User: The target is the cellobiose-specific IIA component of a Mycoplasmatota phosphotransferase system, and the binder is a nanobody.

Target: MAKTWNFEEISFTIIAFAGEAKGHAMGAINAAKNGRFEEAENLIEEAEKSILTAEKTHMDIVSAEAGGEKITFPILFIHAEDQLLTTQTIILLAKEFIDVYKKIGK

Starting binder: EVQLVESGGGVVQPGRSLRLSCAASGFTFSSYVMHWVRQAPGKGLEWIGNIGRKDNAYYNPSLKSLVTISRDDSTNTLYLQMNSLRAEDTAIYYCARLDIDEPPKIYWGKGTLVTVSS

Predicted starting complex, target first:
């Protein structure tokens, strides 16, 4: 049975949670720059919680298509996907920047 | 019932500033992280930023110098200050509450339109 998808709501969900993750990841870099490493690690943890929510929402669509549902992807959803992927990359780099600041700065 | 009502939009000239408001009701506003999102005509949604319970705000890096998010928990009101507006800031602006629950739940209003035009 075909499931009806509200792509506006799905895309908003992905963009909003990926955006929250991005904001916290950038905040973590700033905290590490200023020597607040416990805060930086906590912000990374928060970013990872938010990105997981976005990833699960995205996975629901991918699983439905793999299971045979015919899904037409509107441009709004494609934009949501690029926000998800770029934020995953930002989180990875934020972790590396924390390591760099720990090693140099003290 | 959760309600979010945005206001303060309108037509403004490029280079001016504008402050948007979001009136919240139906929940304990001070207990939630609140968000701003916008959608330009014919474009996708863009996350602007959020503000947490301790008034810590986090922003989309592409907008960080142009916007400021604040909150007044005594009046259950969320604010977005936008400076040096450009035509590309023309959009419908939404405030939102994001719940991580399973399934995730998002509450937003109908938005407020900002048109930047000379």
């Amino acid at each position: 049975m075909a499931k009806t998808w509200n792509f506006e709501e799905i895309s908003f969900t992905i963009i909003a949670f990926a955006g929250e993750a991005k904001g916290h990841a950038m905040g973590a870099i700033n905290a590490a720059k200023n020597g607040r490493f416990e805060e930086a690690e906590n912000l990374i943890e928060e970013a990872e919680k938010s990105i997981l929510t976005a990833e699960k929402t995205h996975m629901d669509i991918v699983s439905a298509e793999a299971g045979g549902e015919k899904i037409t992807f509107p441009i709004l959803f494609i934009h949501a996907e690029d926000q998800l992927l770029t934020t995953q990359t930002i989180i990875l780099l934020a972790k590396e920047f924390i390591d760099v600041y720990k090693k140099i700065g003290k | 019932e959760v309600q979010l009502v945005e206001s303060g939009g309108g037509v403004v000239q490029p280079g001016r500033s504008l402050r948007l408001s979001c009136a919240a009701s139906g929940f304990t506003f001070s207990s939630y992280v609140m968000h701003w999102v916008r959608q330009a005509p014919g474009k996708g949604l863009e996350w602007i930023g959020n503000i947490g319970r301790k008034d810590n705000a986090y922003y989309n890096p592409s907008l960080k110098s142009l916007v400021t998010i604040s909150r007044d928990d005594s009046t259950n009101t969320l604010y977005l200050q936008m400076n040096s507006l450009r035509a590309e800031d023309t959009a419908i602006y939404y405030c939102a509450r994001l719940d991580i629950d399973e399934p995730p739940k998002i509450y937003w209003g109908k938005g407020t339109l900002v048109t930047v035009s000379s």

Where is the site?

Reply: It is a helical surface that includes target F12, A16, F17, E20 and G23. Numbering runs sequentially along each chain, without an antibody scheme. All structures and outcomes here are computed predictions, not measurements.

User: Binder I100, in CDR3, touches target F17. Is my colleague right that I100S binds more poorly?

Reply: No, it is predicted to bind more strongly, and this mutant becomes the parent. Serine still touches target F17, so isoleucine's bulk seems unnecessary.

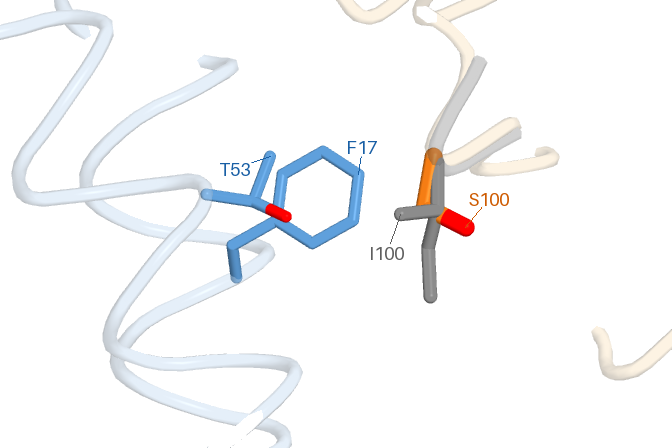
I100S beside target F17 and T53, with the old side chain gray, the new one orange and target residues blue. Here and below, any dashes link polar atoms that lie close in one sampled model; the text follows the consensus of the predictions, so the two can differ.

User: Binder Y58, in CDR2, lies against target G23, H24, G27 and L43. Predict how Y58K affects engagement.

Reply: Probably much weaker engagement, so the parent stays. The mutant has no reliable placement. The target's glycines likely leave a flat patch that suits a ring better than a flexible, charged chain.

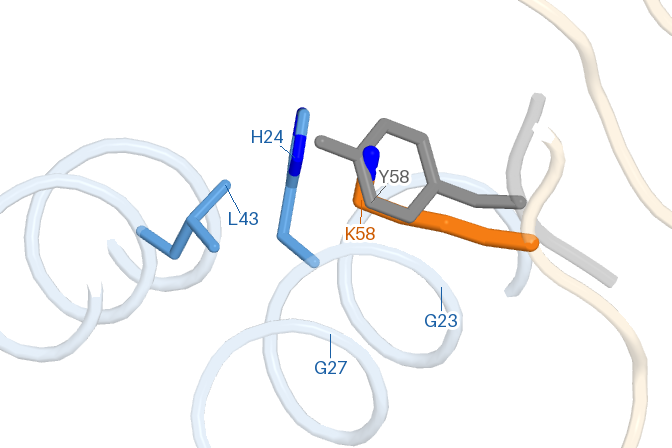
Y58K with target G23, H24, G27 and L43.

User: Binder A96, at the base of CDR3, meets target F12. What would you expect A96W to do to binding?

Reply: I expect it to weaken binding greatly. Tryptophan reaches target F12 and A16, but binder V37 and Y94 lose the former and binder W47 the latter. The large ring probably crowds its neighbours, so alanine stays.

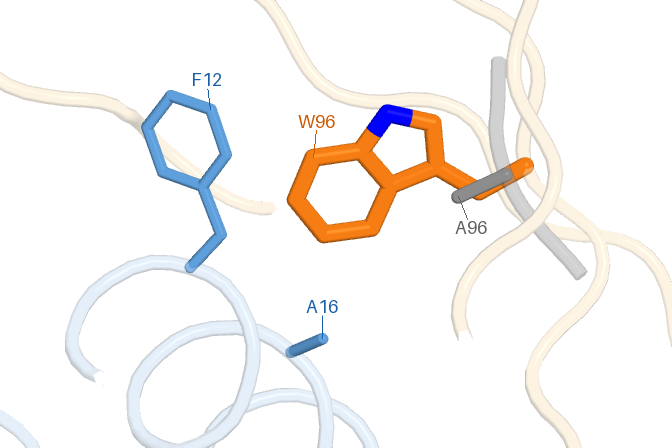
A96W with target F12 and A16.

User: Binder P104, in CDR3, rests on target T13, F17 and T53. Does P104F bind less well, as my colleague thinks?

Reply: Yes, predicted binding is far weaker, with no dependable pose. Proline stays, and may hold the loop in a shape that fits these helices.

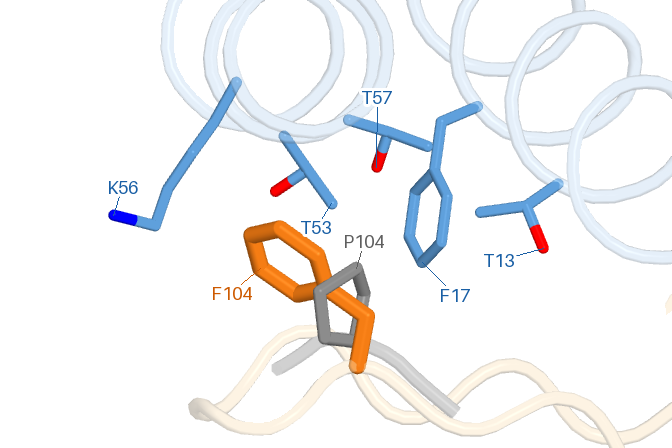
P104F with target T13, F17, T53, K56 and T57.

User: Binder L98, in CDR3, contacts target A16 and F17. Predict the consequence of L98V.

Reply: Much weaker engagement is predicted, and the edit is dropped. The binder's position becomes uncertain, perhaps because valine branches next to the backbone and reaches less far.

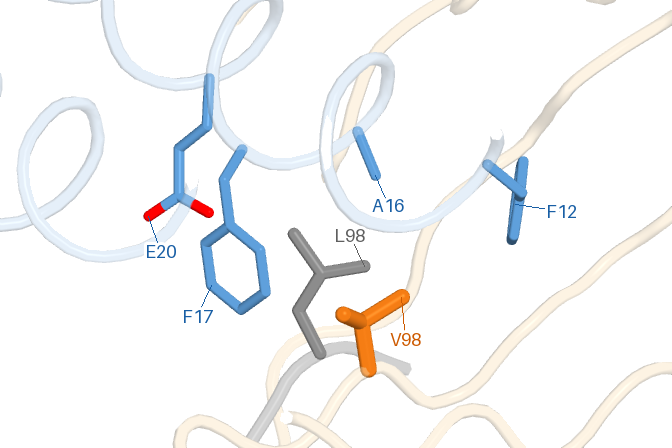
L98V with target F12, A16, F17 and E20.

User: Binder S100 touches target F17. What should S100P do to binding, if anything?

Reply: I expect little change, so serine stays. Proline keeps the contact, suggesting that either compact residue fits.

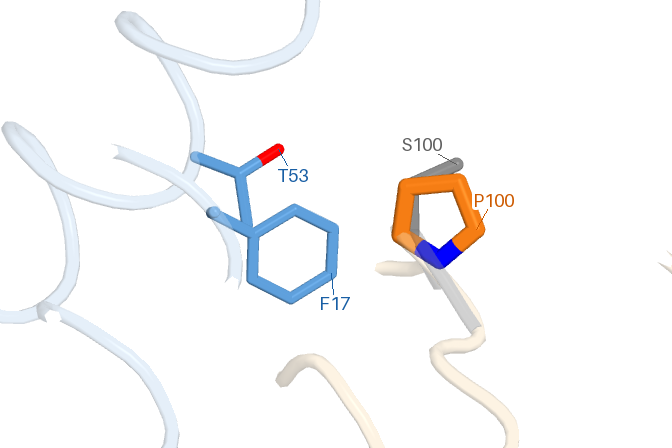
S100P with target F17 and T53.

User: Binder D99, in CDR3, only grazes target F17. My colleague thinks D99E binds more poorly. Do you?

Reply: No, predicted binding is comparable, and the parent stands. Glutamate makes the same marginal contact and preserves the charge, which may be what matters.

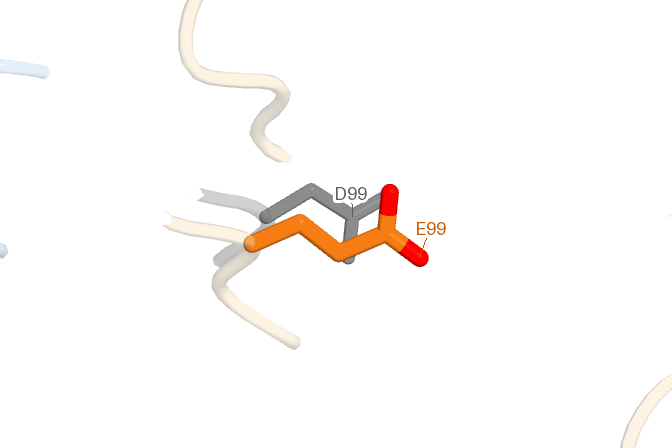
D99E, with no target residue near enough to draw.

User: Binder T28, in CDR1, has no lasting target contact. What do you predict for T28D?

Reply: I predict essentially unchanged engagement, so threonine stays. Aspartate also makes no stable contact, likely because the position lies outside the interface.

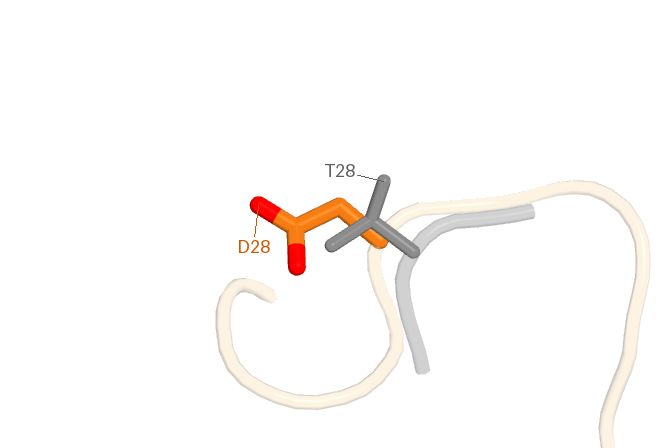
T28D, with no target residue in range.

User: Binder L98 meets target A16 and F17, and binder S100 shares the latter. What would you expect from L98D with S100F?

Reply: Much weaker binding is expected, so neither is kept. No convincing pose emerges. Aspartate could be costly to bury near target E20, or phenylalanine too bulky, but their effects cannot be separated.

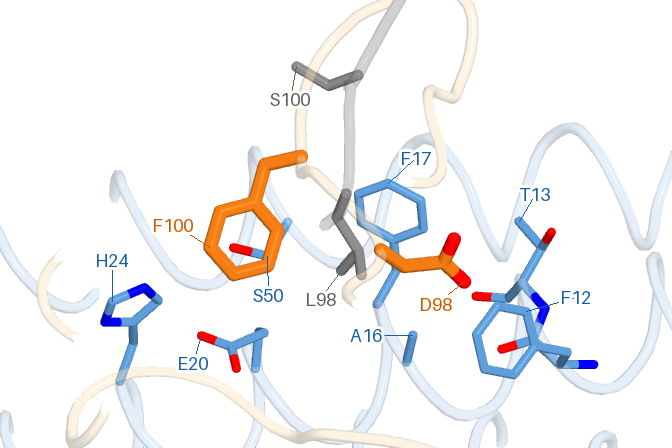
L98D and S100F with target residues including A16, F17 and E20.

User: Returning to binder D99, which skims target F17, is my colleague right that D99S weakens binding?

Reply: Yes, the predicted loss is large, and aspartate stays. The mutant cannot be placed reliably, which so slight a contact does not explain. Since glutamate is tolerated, the negative charge may support the loop.

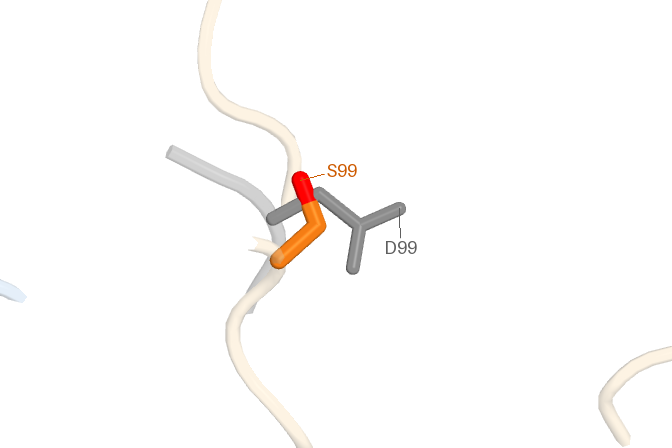
D99S, with no target residue close enough to show.

User: Binder Y59, in CDR2, just brushes target G23. Predict the effect of Y59H.

Reply: Predicted engagement is weaker, so tyrosine stays. Histidine has no consistent target contact, though losing so faint a touch hardly explains the result.

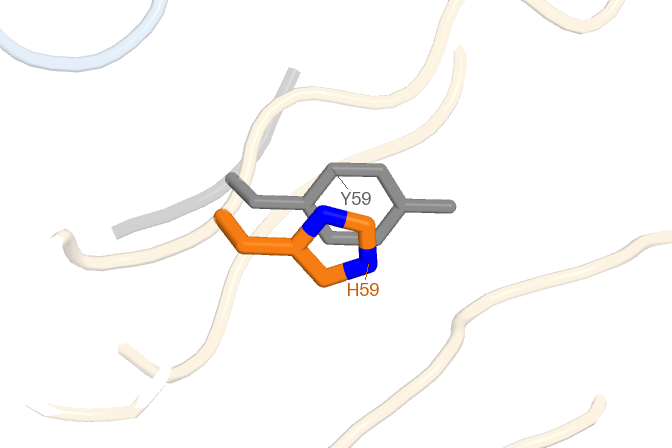
Y59H, with no target residue in range.

User: Binder H35, in CDR1, touches target E20, while binder Y58 covers target G23, H24, G27 and L43. What should H35Y with Y58S do?

Reply: I expect them to weaken binding sharply, and both are dropped. No trustworthy pose remains. Losing the ring at binder position 58 is a plausible cause, given Y58K, but H35Y may contribute.

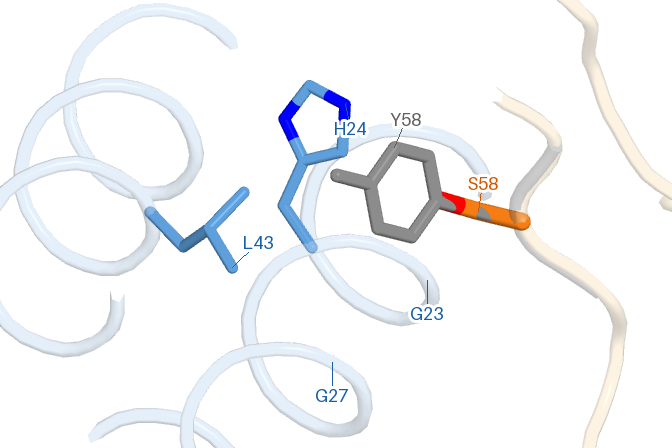
Y58S laid onto the parent's pose, with target G23, H24, G27 and L43.

User: Binder L98 contacts target A16 and F17, and binder I106, also in CDR3, contacts target F12 and T13. Does L98N with I106S bind more poorly, as my colleague suspects?

Reply: No, predicted binding is stronger, making this the parent. Both residues retain those contacts. Binder N98 adds hydrogen bonds to target E20 and the backbone of target A16, while binder S106 gains a backbone hydrogen bond with target T13. Meanwhile, binder W47 loses target A16 and E20, and binder P104 loses target T13. The new bonds may outweigh those losses, though this mutant alone cannot credit either edit.

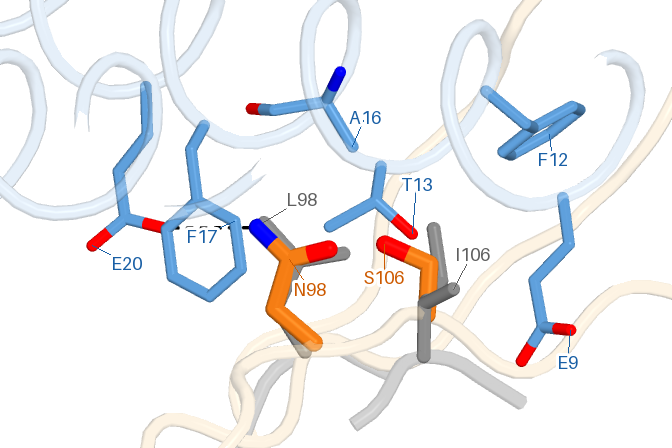
L98N and I106S with target E9, F12, T13, A16, F17 and E20.

User: Binder V33, in CDR1, makes no stable target contact. Predict the consequence of V33A.

Reply: Stronger engagement is predicted, and this mutant becomes the parent. Alanine makes no stable contact either, so the contacts leave the gain unexplained.

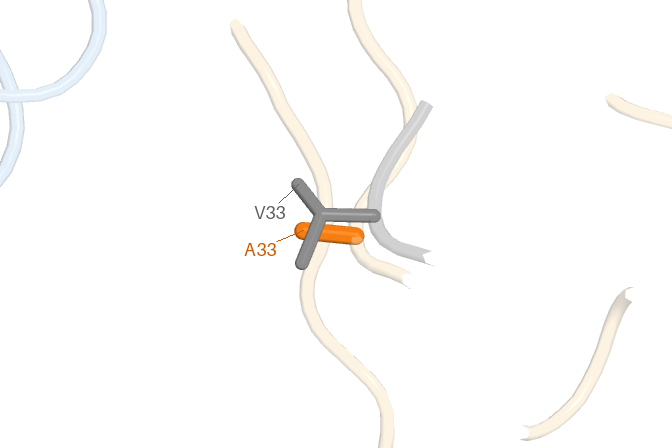
V33A, with no target residue near enough to draw.

User: Binder S106 touches target F12 and T13, with a backbone hydrogen bond to the latter. What would you expect from reverting it with S106I?

Reply: I expect about the same binding, so serine stays. Isoleucine touches target E9, F12 and T13 without that bond. Binder H35 trades target E20 for A16, binder V37 gains target I15, and binder P104 regains target T13. Binder A96 loses target F12, and binder N98 loses its bond to target A16.

Since serine is dispensable, L98N probably drives the earlier gain. Asparagine has roughly leucine's shape and can donate hydrogen bonds from its side chain, unlike valine or aspartate.

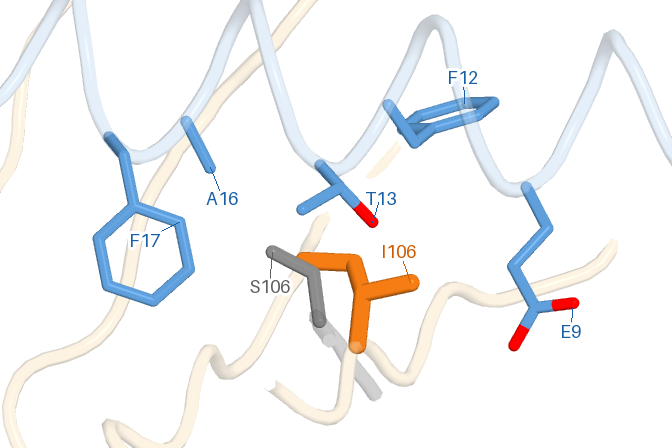
S106I with target E9, F12, T13, A16 and F17.

User: Binder K54, in CDR2, lacks a consistent contact, and binder S106 meets target F12 and T13. Is my colleague right that K54Y with S106I binds less well?

Reply: Yes, predicted binding is far weaker, and the parent stands. Tyrosine reaches target L43, the binder shifts, and isoleucine touches only target F12. Binder L45 loses target S11 and I15, and binder W47 loses target G23. S106I alone changes little, so K54Y, by itself or in combination, likely draws the framework out of place.

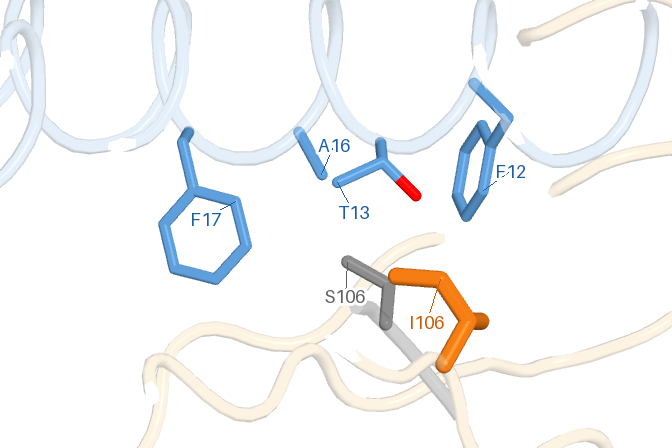
S106I in the double mutant, with target F12, T13, A16 and F17.

User: Binder Y58 covers target G23, H24, G27 and L43, and binder S106 sits against target F12 and T13. Predict the effect of Y58F with S106P.

Reply: Predicted engagement is much weaker, so neither is kept. Phenylalanine loses target G27, and proline touches only target E9, which binder W108 also gains. Binder N98 loses its bond and packing with target A16, and binder S100 loses target F17. Proline, lacking a backbone NH, may distort CDR3, but the missing tyrosine hydroxyl could also matter.

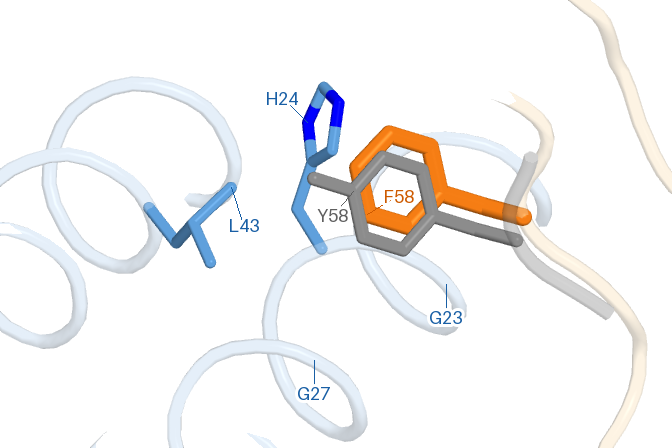
Y58F with target G23, H24, G27 and L43.

User: Which design ranks highest overall?

Reply: The parent carrying V33A, L98N, I100S and I106S. It is predicted to bind far better than the start, with a confidently modelled interface.

Final binder: EVQLVESGGGVVQPGRSLRLSCAASGFTFSSYAMHWVRQAPGKGLEWIGNIGRKDNAYYNPSLKSLVTISRDDSTNTLYLQMNSLRAEDTAIYYCARNDSDEPPKSYWGKGTLVTVSS

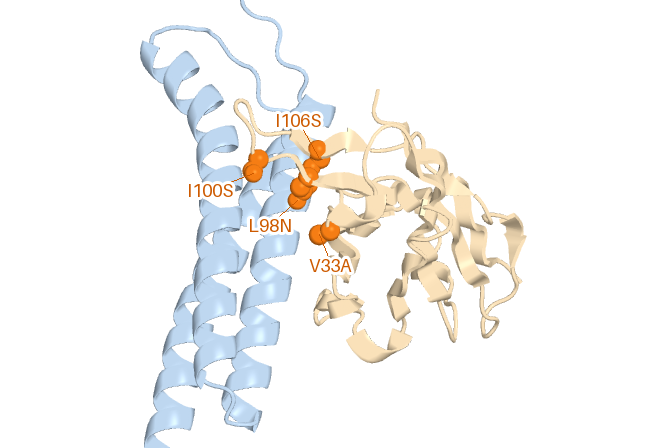
The final complex, with the target pale blue, the binder pale orange and side chains that differ from the start as orange spheres.

User: What does this target want from a binder?

Reply: The predictions favor a largely hydrophobic cradle for target F12, formed by binder V37, L45, Y94, A96 and W108. Further along the helix, the rings of binder W47 and Y58 cover the target's glycines, and binder P61 meets target K22 and M26.

In the binder's CDR3, they favor asparagine at 98 to bond with target A16 and E20, an acidic residue at 99, a compact one at 100, proline at 104, and serine or isoleucine at 106. Alanine at binder 33 and tyrosine at 59 are also preferred, for unclear reasons.

They disfavor bulk at binder 96 or 104, lysine at 58, valine at 98 and serine at 99. Tyrosine at binder 54, aspartate at 98 and proline at 106 are also suspect, though each appears only alongside another edit.